# Shaping a nanobody against the helix and strand of HypA

A glutamine at the end of a helix stood at the heart of this site, a polar residue beside a patch of leucine, isoleucine and valine. It belonged to the target, the bacterial hydrogenase nickel incorporation protein HypA. All structures and binding effects described here were inferred by computation, not observed in experiments.

Target sequence: MHEASLMANLMRQITSLADVQQVSKVTGVHITLGALSHMSPDHLREHFVHAAQGTVAEGARLDIDARTDITEPQALDIRLDSIEVEGTP

Starting nanobody: QLQLVESGGGLVQAGGSLRLSCTASGRTGRMGWFRQGPGKEREFVALISGSGGRTYYADSVKGRFTISRDNAKNTLYLQMNSLKSEDTAVYYCAADSPFRIYFNNYAYWGKGTRVTVSS

Structure prediction before any mutation:
Amino acid sequence: MHEASLMANLMRQITSLADVQQVSKVTGVHITLGALSHMSPDHLREHFVHAAQGTVAEGARLDIDARTDITEPQALDIRLDSIEVEGTP
Amino acid sequence: QLQLVESGGGLVQAGGSLRLSCTASGRTGRMGWFRQGPGKEREFVALISGSGGRTYYADSVKGRFTISRDNAKNTLYLQMNSLKSEDTAVYYCAADSPFRIYFNNYAYWGKGTRVTVSS
Repeated sequence: MHEASLMANLMRQITSLADVQQVSKVTGVHITLGALSHMSPDHLREHFVHAAQGTVAEGARLDIDARTDITEPQALDIRLDSIEVEGTP
Repeated sequence: QLQLVESGGGLVQAGGSLRLSCTASGRTGRMGWFRQGPGKEREFVALISGSGGRTYYADSVKGRFTISRDNAKNTLYLQMNSLKSEDTAVYYCAADSPFRIYFNNYAYWGKGTRVTVSS
């Protein structure tokens, strides 16, 4: 269940960030996978699609930067980098 | 490239007030204030949503500082009241674009304005 807890935490971060900006739609989500995170891009995509259903991020593109340098300070982490939002006035 | 220019810093007596401004060269989304005191790491002060409808403050400044923005002028403000010596720092303006919001960071940063609070 570590993957389910991870996705719940990521979804909380996404929805909180969208709420602060008062946006109604997230169109893109940018994630960095640390080299030692033990999460594949395919597994992250699968979980994200399910977790995003019914949220402001439903249907959002998931952009994954899978790092390969195990010496990076955050090599163990899975990090939300940014969200893209619907920005037409 | 979006540019942010802070102004309004200076020397002020403890208990006094000061108002900082930050003018952006174009449209912005979320904006915020950060500060870095002598020998310290940069710390969060306040942020405001793109529309101005939501604000958030560090515990150390709640009730004393007020963040606001005037989107017609592309300008961010920080009203600082009841200033203390520990508020001495270089204050930085930060902003995101209207279309992309960074987690735990901002896309653009100003060069800072110095505030010195004397006792």

Residues were numbered sequentially along each chain, without an antibody scheme. The glutamine was target Q21. Binder R30, S49, S51, R54 and Y56 gathered around its end of the helix, while binder residues 99 to 103 paired with the target strand from D81 to V85. Each step mutated the template, meaning the best binder so far.

## Around the helix end

Step 1 combined S to E at position 51 with S to Y at position 97, and predicted binding was greatly reduced. In the template, S51 hydrogen-bonded to target Q22, and S97 grazed target Q21. The variant could not be placed reliably, so the effects of added charge and bulk remained unresolved.

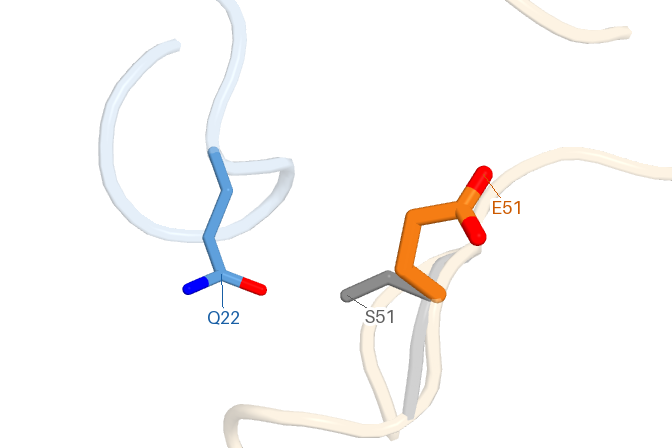
S to E at position 51 near target Q22, with the variant laid onto the template's pose, the old side chain gray, the new one orange and target residues blue. Here and below, any dashes link polar atoms that lie close in one sampled model; some don't hold up in repeat predictions, and the text doesn't count them.

Step 2, Y to R at position 56 with I to W at position 101, was predicted to be strongly deleterious. Binder Y56 had rested on target V20, while I101 had nestled among target L17, Q21, I83 and V85. No dependable pose emerged. Tryptophan may have been too large for that hollow, although the arginine could also have been responsible.

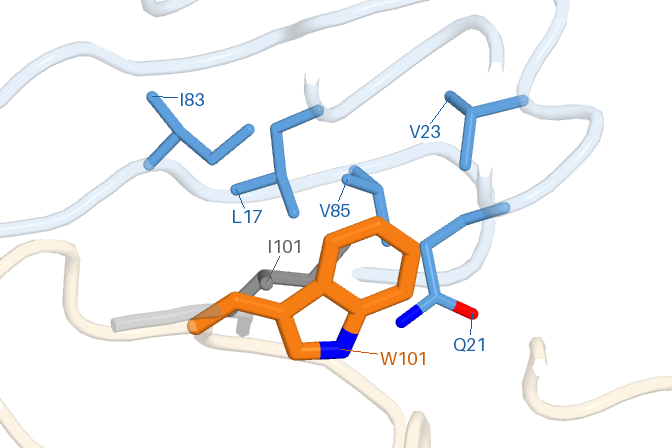
I to W at position 101, with target L17, Q21, V23, I83 and V85.

## The strand and its flanks

In step 3, I to R at position 101 alone made the modelled interface deteriorate sharply. Besides its side-chain contacts, the isoleucine had formed a backbone hydrogen bond with target I83. The variant's placement was uncertain, but a charged group was probably costly in such nonpolar surroundings.

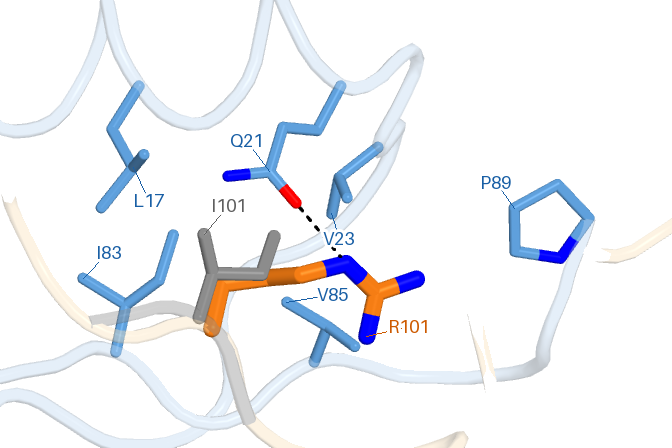
I to R at position 101, with target L17, Q21, I83 and V85.

Step 4 changed F to R at position 99 and left predicted binding essentially unchanged, so the template stayed. The ring's contact with target G87 disappeared, while the backbone hydrogen bond with target V85 survived. This suggested that the ring itself was dispensable.

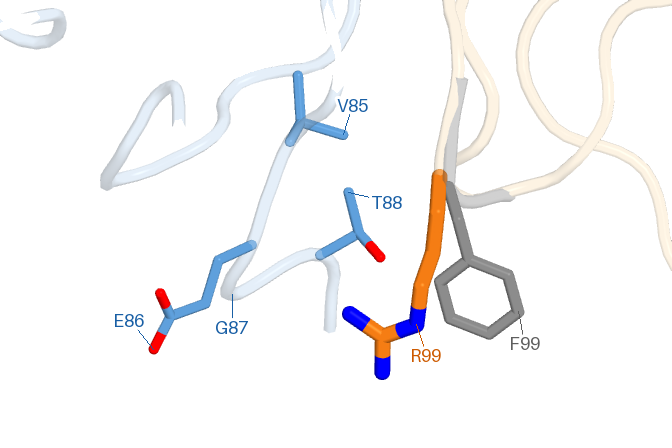
F to R at position 99, beside target V85, E86, G87 and T88.

With R to H at position 54 and I to T at position 101, the step 5 variant was predicted to bind more weakly. Binder R54 had formed a salt bridge with target D19. Histidine is shorter and mostly uncharged, and threonine offers less nonpolar surface than isoleucine. Either could have mattered, and there was no trustworthy pose to inspect.

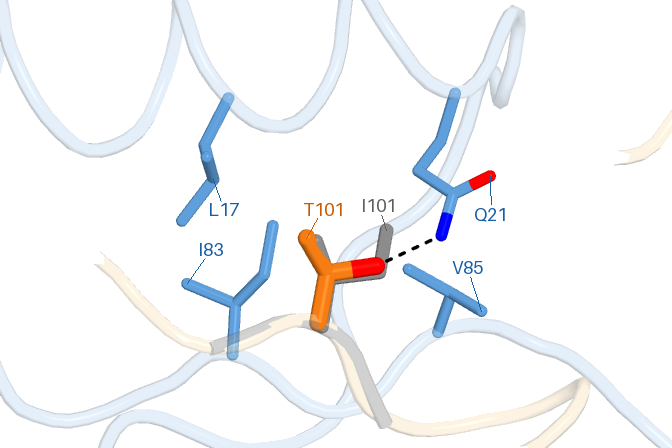
I to T at position 101, among target L17, Q21, I83 and V85.

Step 6 introduced R to F at both positions 27 and 100, and was far inferior by the score. Binder R27 had only brushed target P89, whereas R100 had hydrogen-bonded to target H30 and S82 and lain against E84. A phenyl ring cannot make those bonds, a plausible explanation that this double mutant, with its uncertain placement, could not confirm.

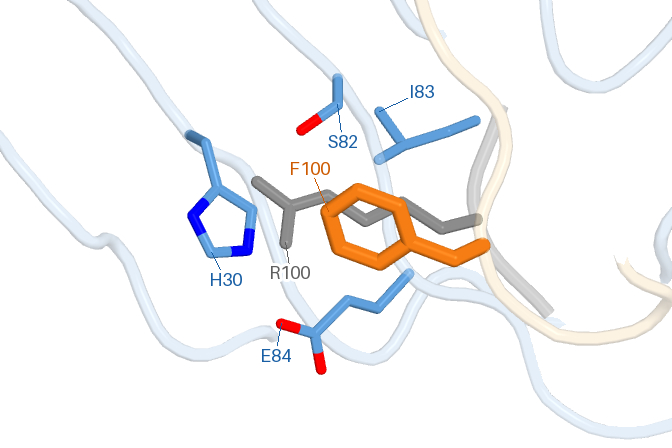
R to F at position 100, with target H30, S82, I83 and E84.

Predicted binding fell steeply in step 7, which paired R to Y at position 30 with P to S at position 98. The backbone of binder R30 had bonded to target Q21, and P98 had lightly touched target Q21 and V85. Losing proline may have loosened the loop, or tyrosine may have crowded the helix end; no reliable arrangement was found.

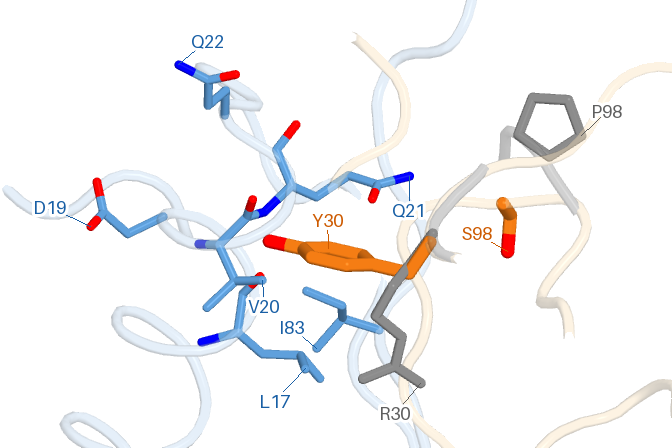
R to Y at position 30 and P to S at position 98, laid onto the template's pose near target L17, V20, Q21 and I83.

Step 8, R to N at position 30 with F to M at position 99, also greatly reduced predicted binding. Both original residues had hydrogen-bonded through their backbones, to target Q21 and V85 respectively, which the replacements could in principle have done too. With the new pose unresolved, the contacts did not explain the loss.

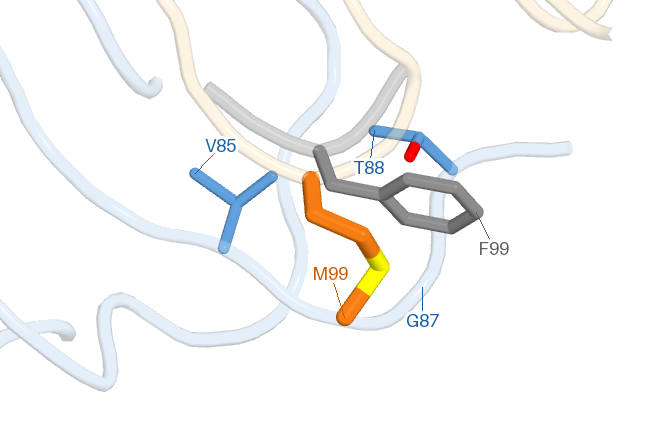
F to M at position 99, near target V85, G87 and T88.

## The helix tip and neighbouring loops

Step 9 changed S to Q at position 49, and the modelled interface deteriorated. The serine had sat against target Q21; the glutamine instead hydrogen-bonded to the backbone of target V20. Meanwhile, binder R30 lost its bond to target Q21, and R54 its salt bridge with target D19. The longer side chain apparently gained its bond at its neighbours' expense.

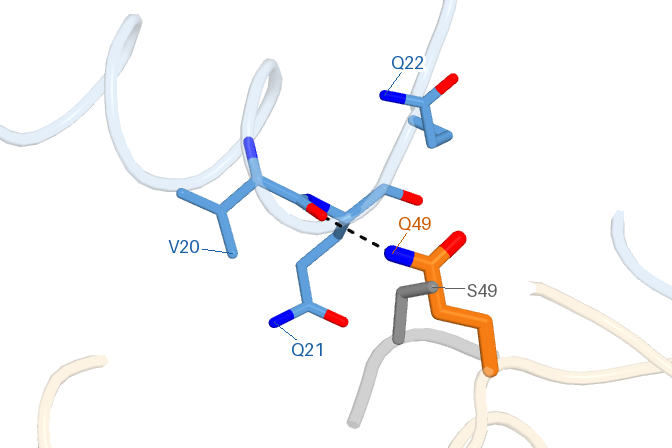
S to Q at position 49, with target V20, Q21 and Q22.

Step 10, S to N at position 51 with Y to F at position 56, was predicted to be neutral and was not kept. Phenylalanine still covered target V20, suggesting that this contact needed no hydroxyl, while asparagine dropped the bond to target Q22. The same R30 and R54 interactions vanished as in step 9, so their loss alone seemed insufficient to explain that earlier result.

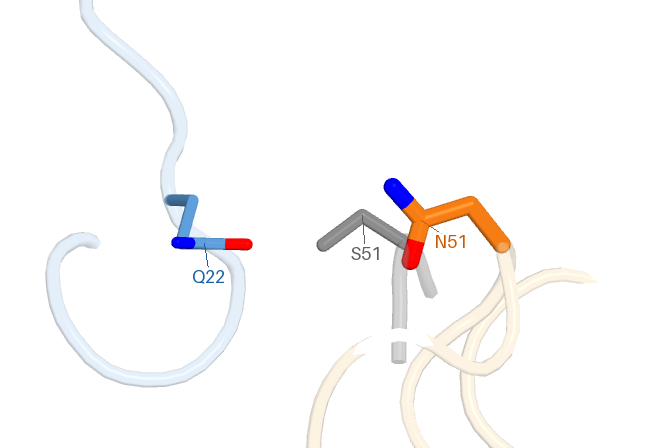
S to N at position 51, beside target Q22.

In step 11, R to W at position 27 and F to L at position 99 were together predicted to be deleterious. The original side chains had lain near target P89 and G87, respectively. The variant had no well-defined pose, and those peripheral contacts offered no clear cause.

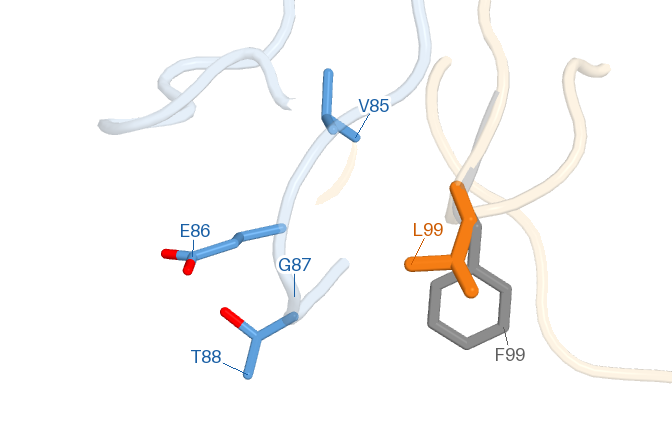
F to L at position 99, with target V85, E86, G87 and T88.

## Along the helix face

Step 12 joined L to Y at position 47 with F to Y at position 103, and predicted binding improved. Binder Y47 hydrogen-bonded to target Q21, where leucine had merely skimmed target V20. Binder Y103 kept the contacts with target Q13, L17 and L80 and the backbone pairing with D81, and added a hydrogen bond to Q13.

Elsewhere, binder R54 traded its salt bridge for a bond to the target V20 backbone, R30 lost its bond to target Q21, and I101 lost its packing against target I83. Neither tyrosine could be credited alone, and both entered the template.

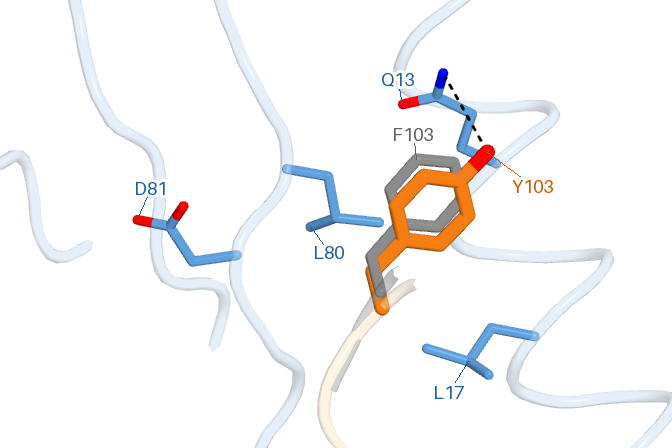
F to Y at position 103, with target Q13, L17, L80 and D81.

The step 13 variant, S to L at position 51 with R to Y at position 54, was predicted to bind much more weakly. Leucine made fuller contact with target P89, and tyrosine hydrogen-bonded to target Q22 in place of arginine's bond to the V20 backbone. Removing a positive charge near target D19 may have hurt, but the contacts did not account for so large a drop.

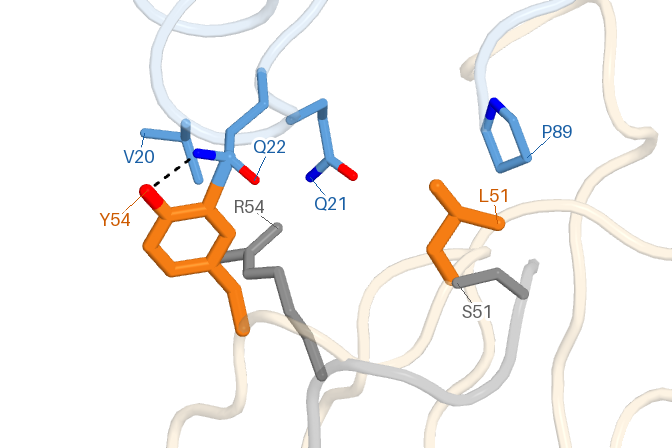
R to Y at position 54 and S to L at position 51, with target V20, Q21, Q22 and P89.

Step 14, R to K at position 30, was predicted to be beneficial and became the template. Arginine had scarcely reached target Q21 in the previous template, whereas lysine settled against it. The slimmer side chain probably fitted better while preserving the charge.

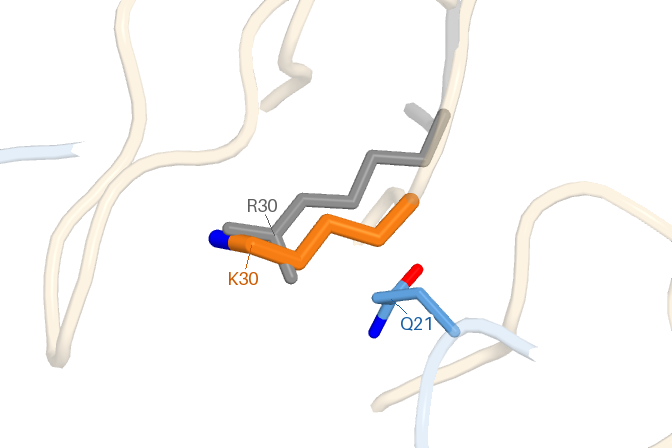
R to K at position 30, beside target Q21.

## Where helix meets strand

Step 15 reverted Y to L at position 47 and changed I to L at position 101, giving a new template that was superior by the score. Binder L47 gave up the bond to target Q21 and leaned on V20. Binder L101 kept isoleucine's contacts and restored packing against target I83. Binder K30 also reached target L17, and the backbones of K30 and G50 bonded to target Q21. The pair may have let the helix seat more snugly, though their contributions were not separated.

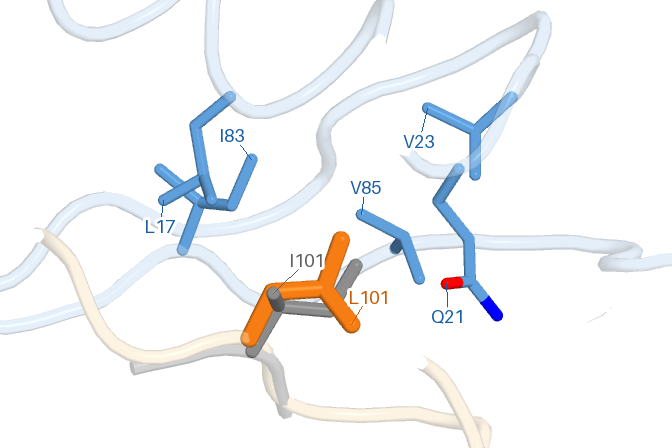
I to L at position 101, among target L17, Q21, V23, I83 and V85.

After Y to F at position 102 in step 16, predicted binding was about the same, and the template was retained. Either ring lay against target S82, suggesting little role for the hydroxyl, although binder R100 lost its hydrogen bond to target H30.

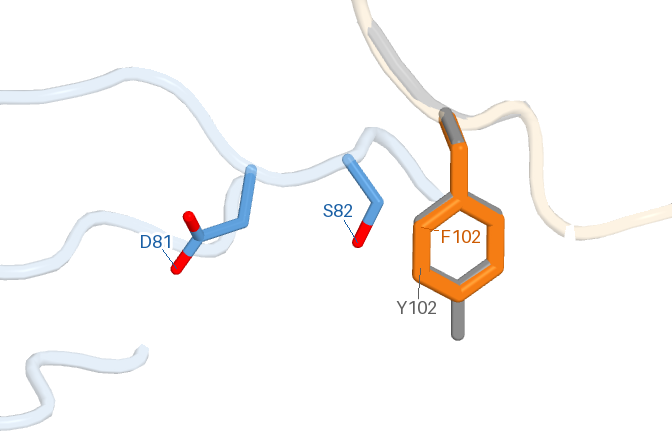
Y to F at position 102, with target D81 and S82.

## The whole interface

The best design came from step 15 and was predicted to bind far more tightly than the start, with a confidently modelled interface. It carried R to K at position 30, I to L at position 101 and F to Y at position 103.

Final nanobody: QLQLVESGGGLVQAGGSLRLSCTASGRTGKMGWFRQGPGKEREFVALISGSGGRTYYADSVKGRFTISRDNAKNTLYLQMNSLKSEDTAVYYCAADSPFRLYYNNYAYWGKGTRVTVSS

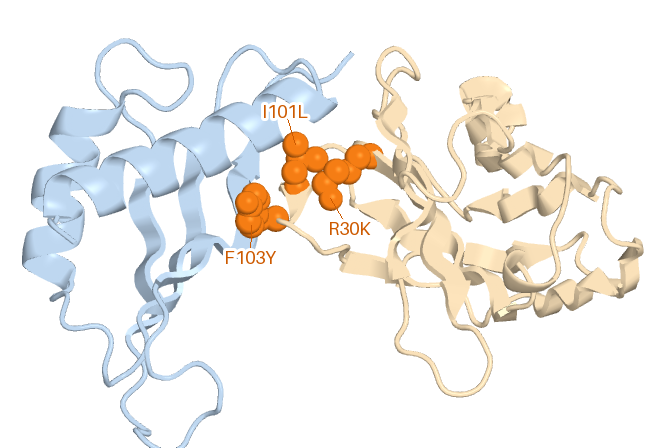
The final complex, with the target pale blue, the binder pale orange and side chains that differ from the start as orange spheres.

Along the strand, the predictions favored backbone pairing from binder positions 99, 101 and 103 to target V85, I83 and D81. Position 101 suited a medium aliphatic side chain, position 100 an arginine reaching target H30 and S82, and position 102 either ring tested. Position 103 suited an aromatic ring against target Q13, L17 and L80, although its hydrogen bond to Q13 was absent from the final model.

At the helix, they favored lysine at binder position 30, a small residue at 49, arginine at 54 near target D19, and nonpolar surfaces at 47 and 56 over target V20. The clearest things to avoid were arginine at 101 and glutamine at 49. Tryptophan or threonine at 101, and replacement of the arginines at 54 or 100, were disfavored too, but were tested only alongside other mutations.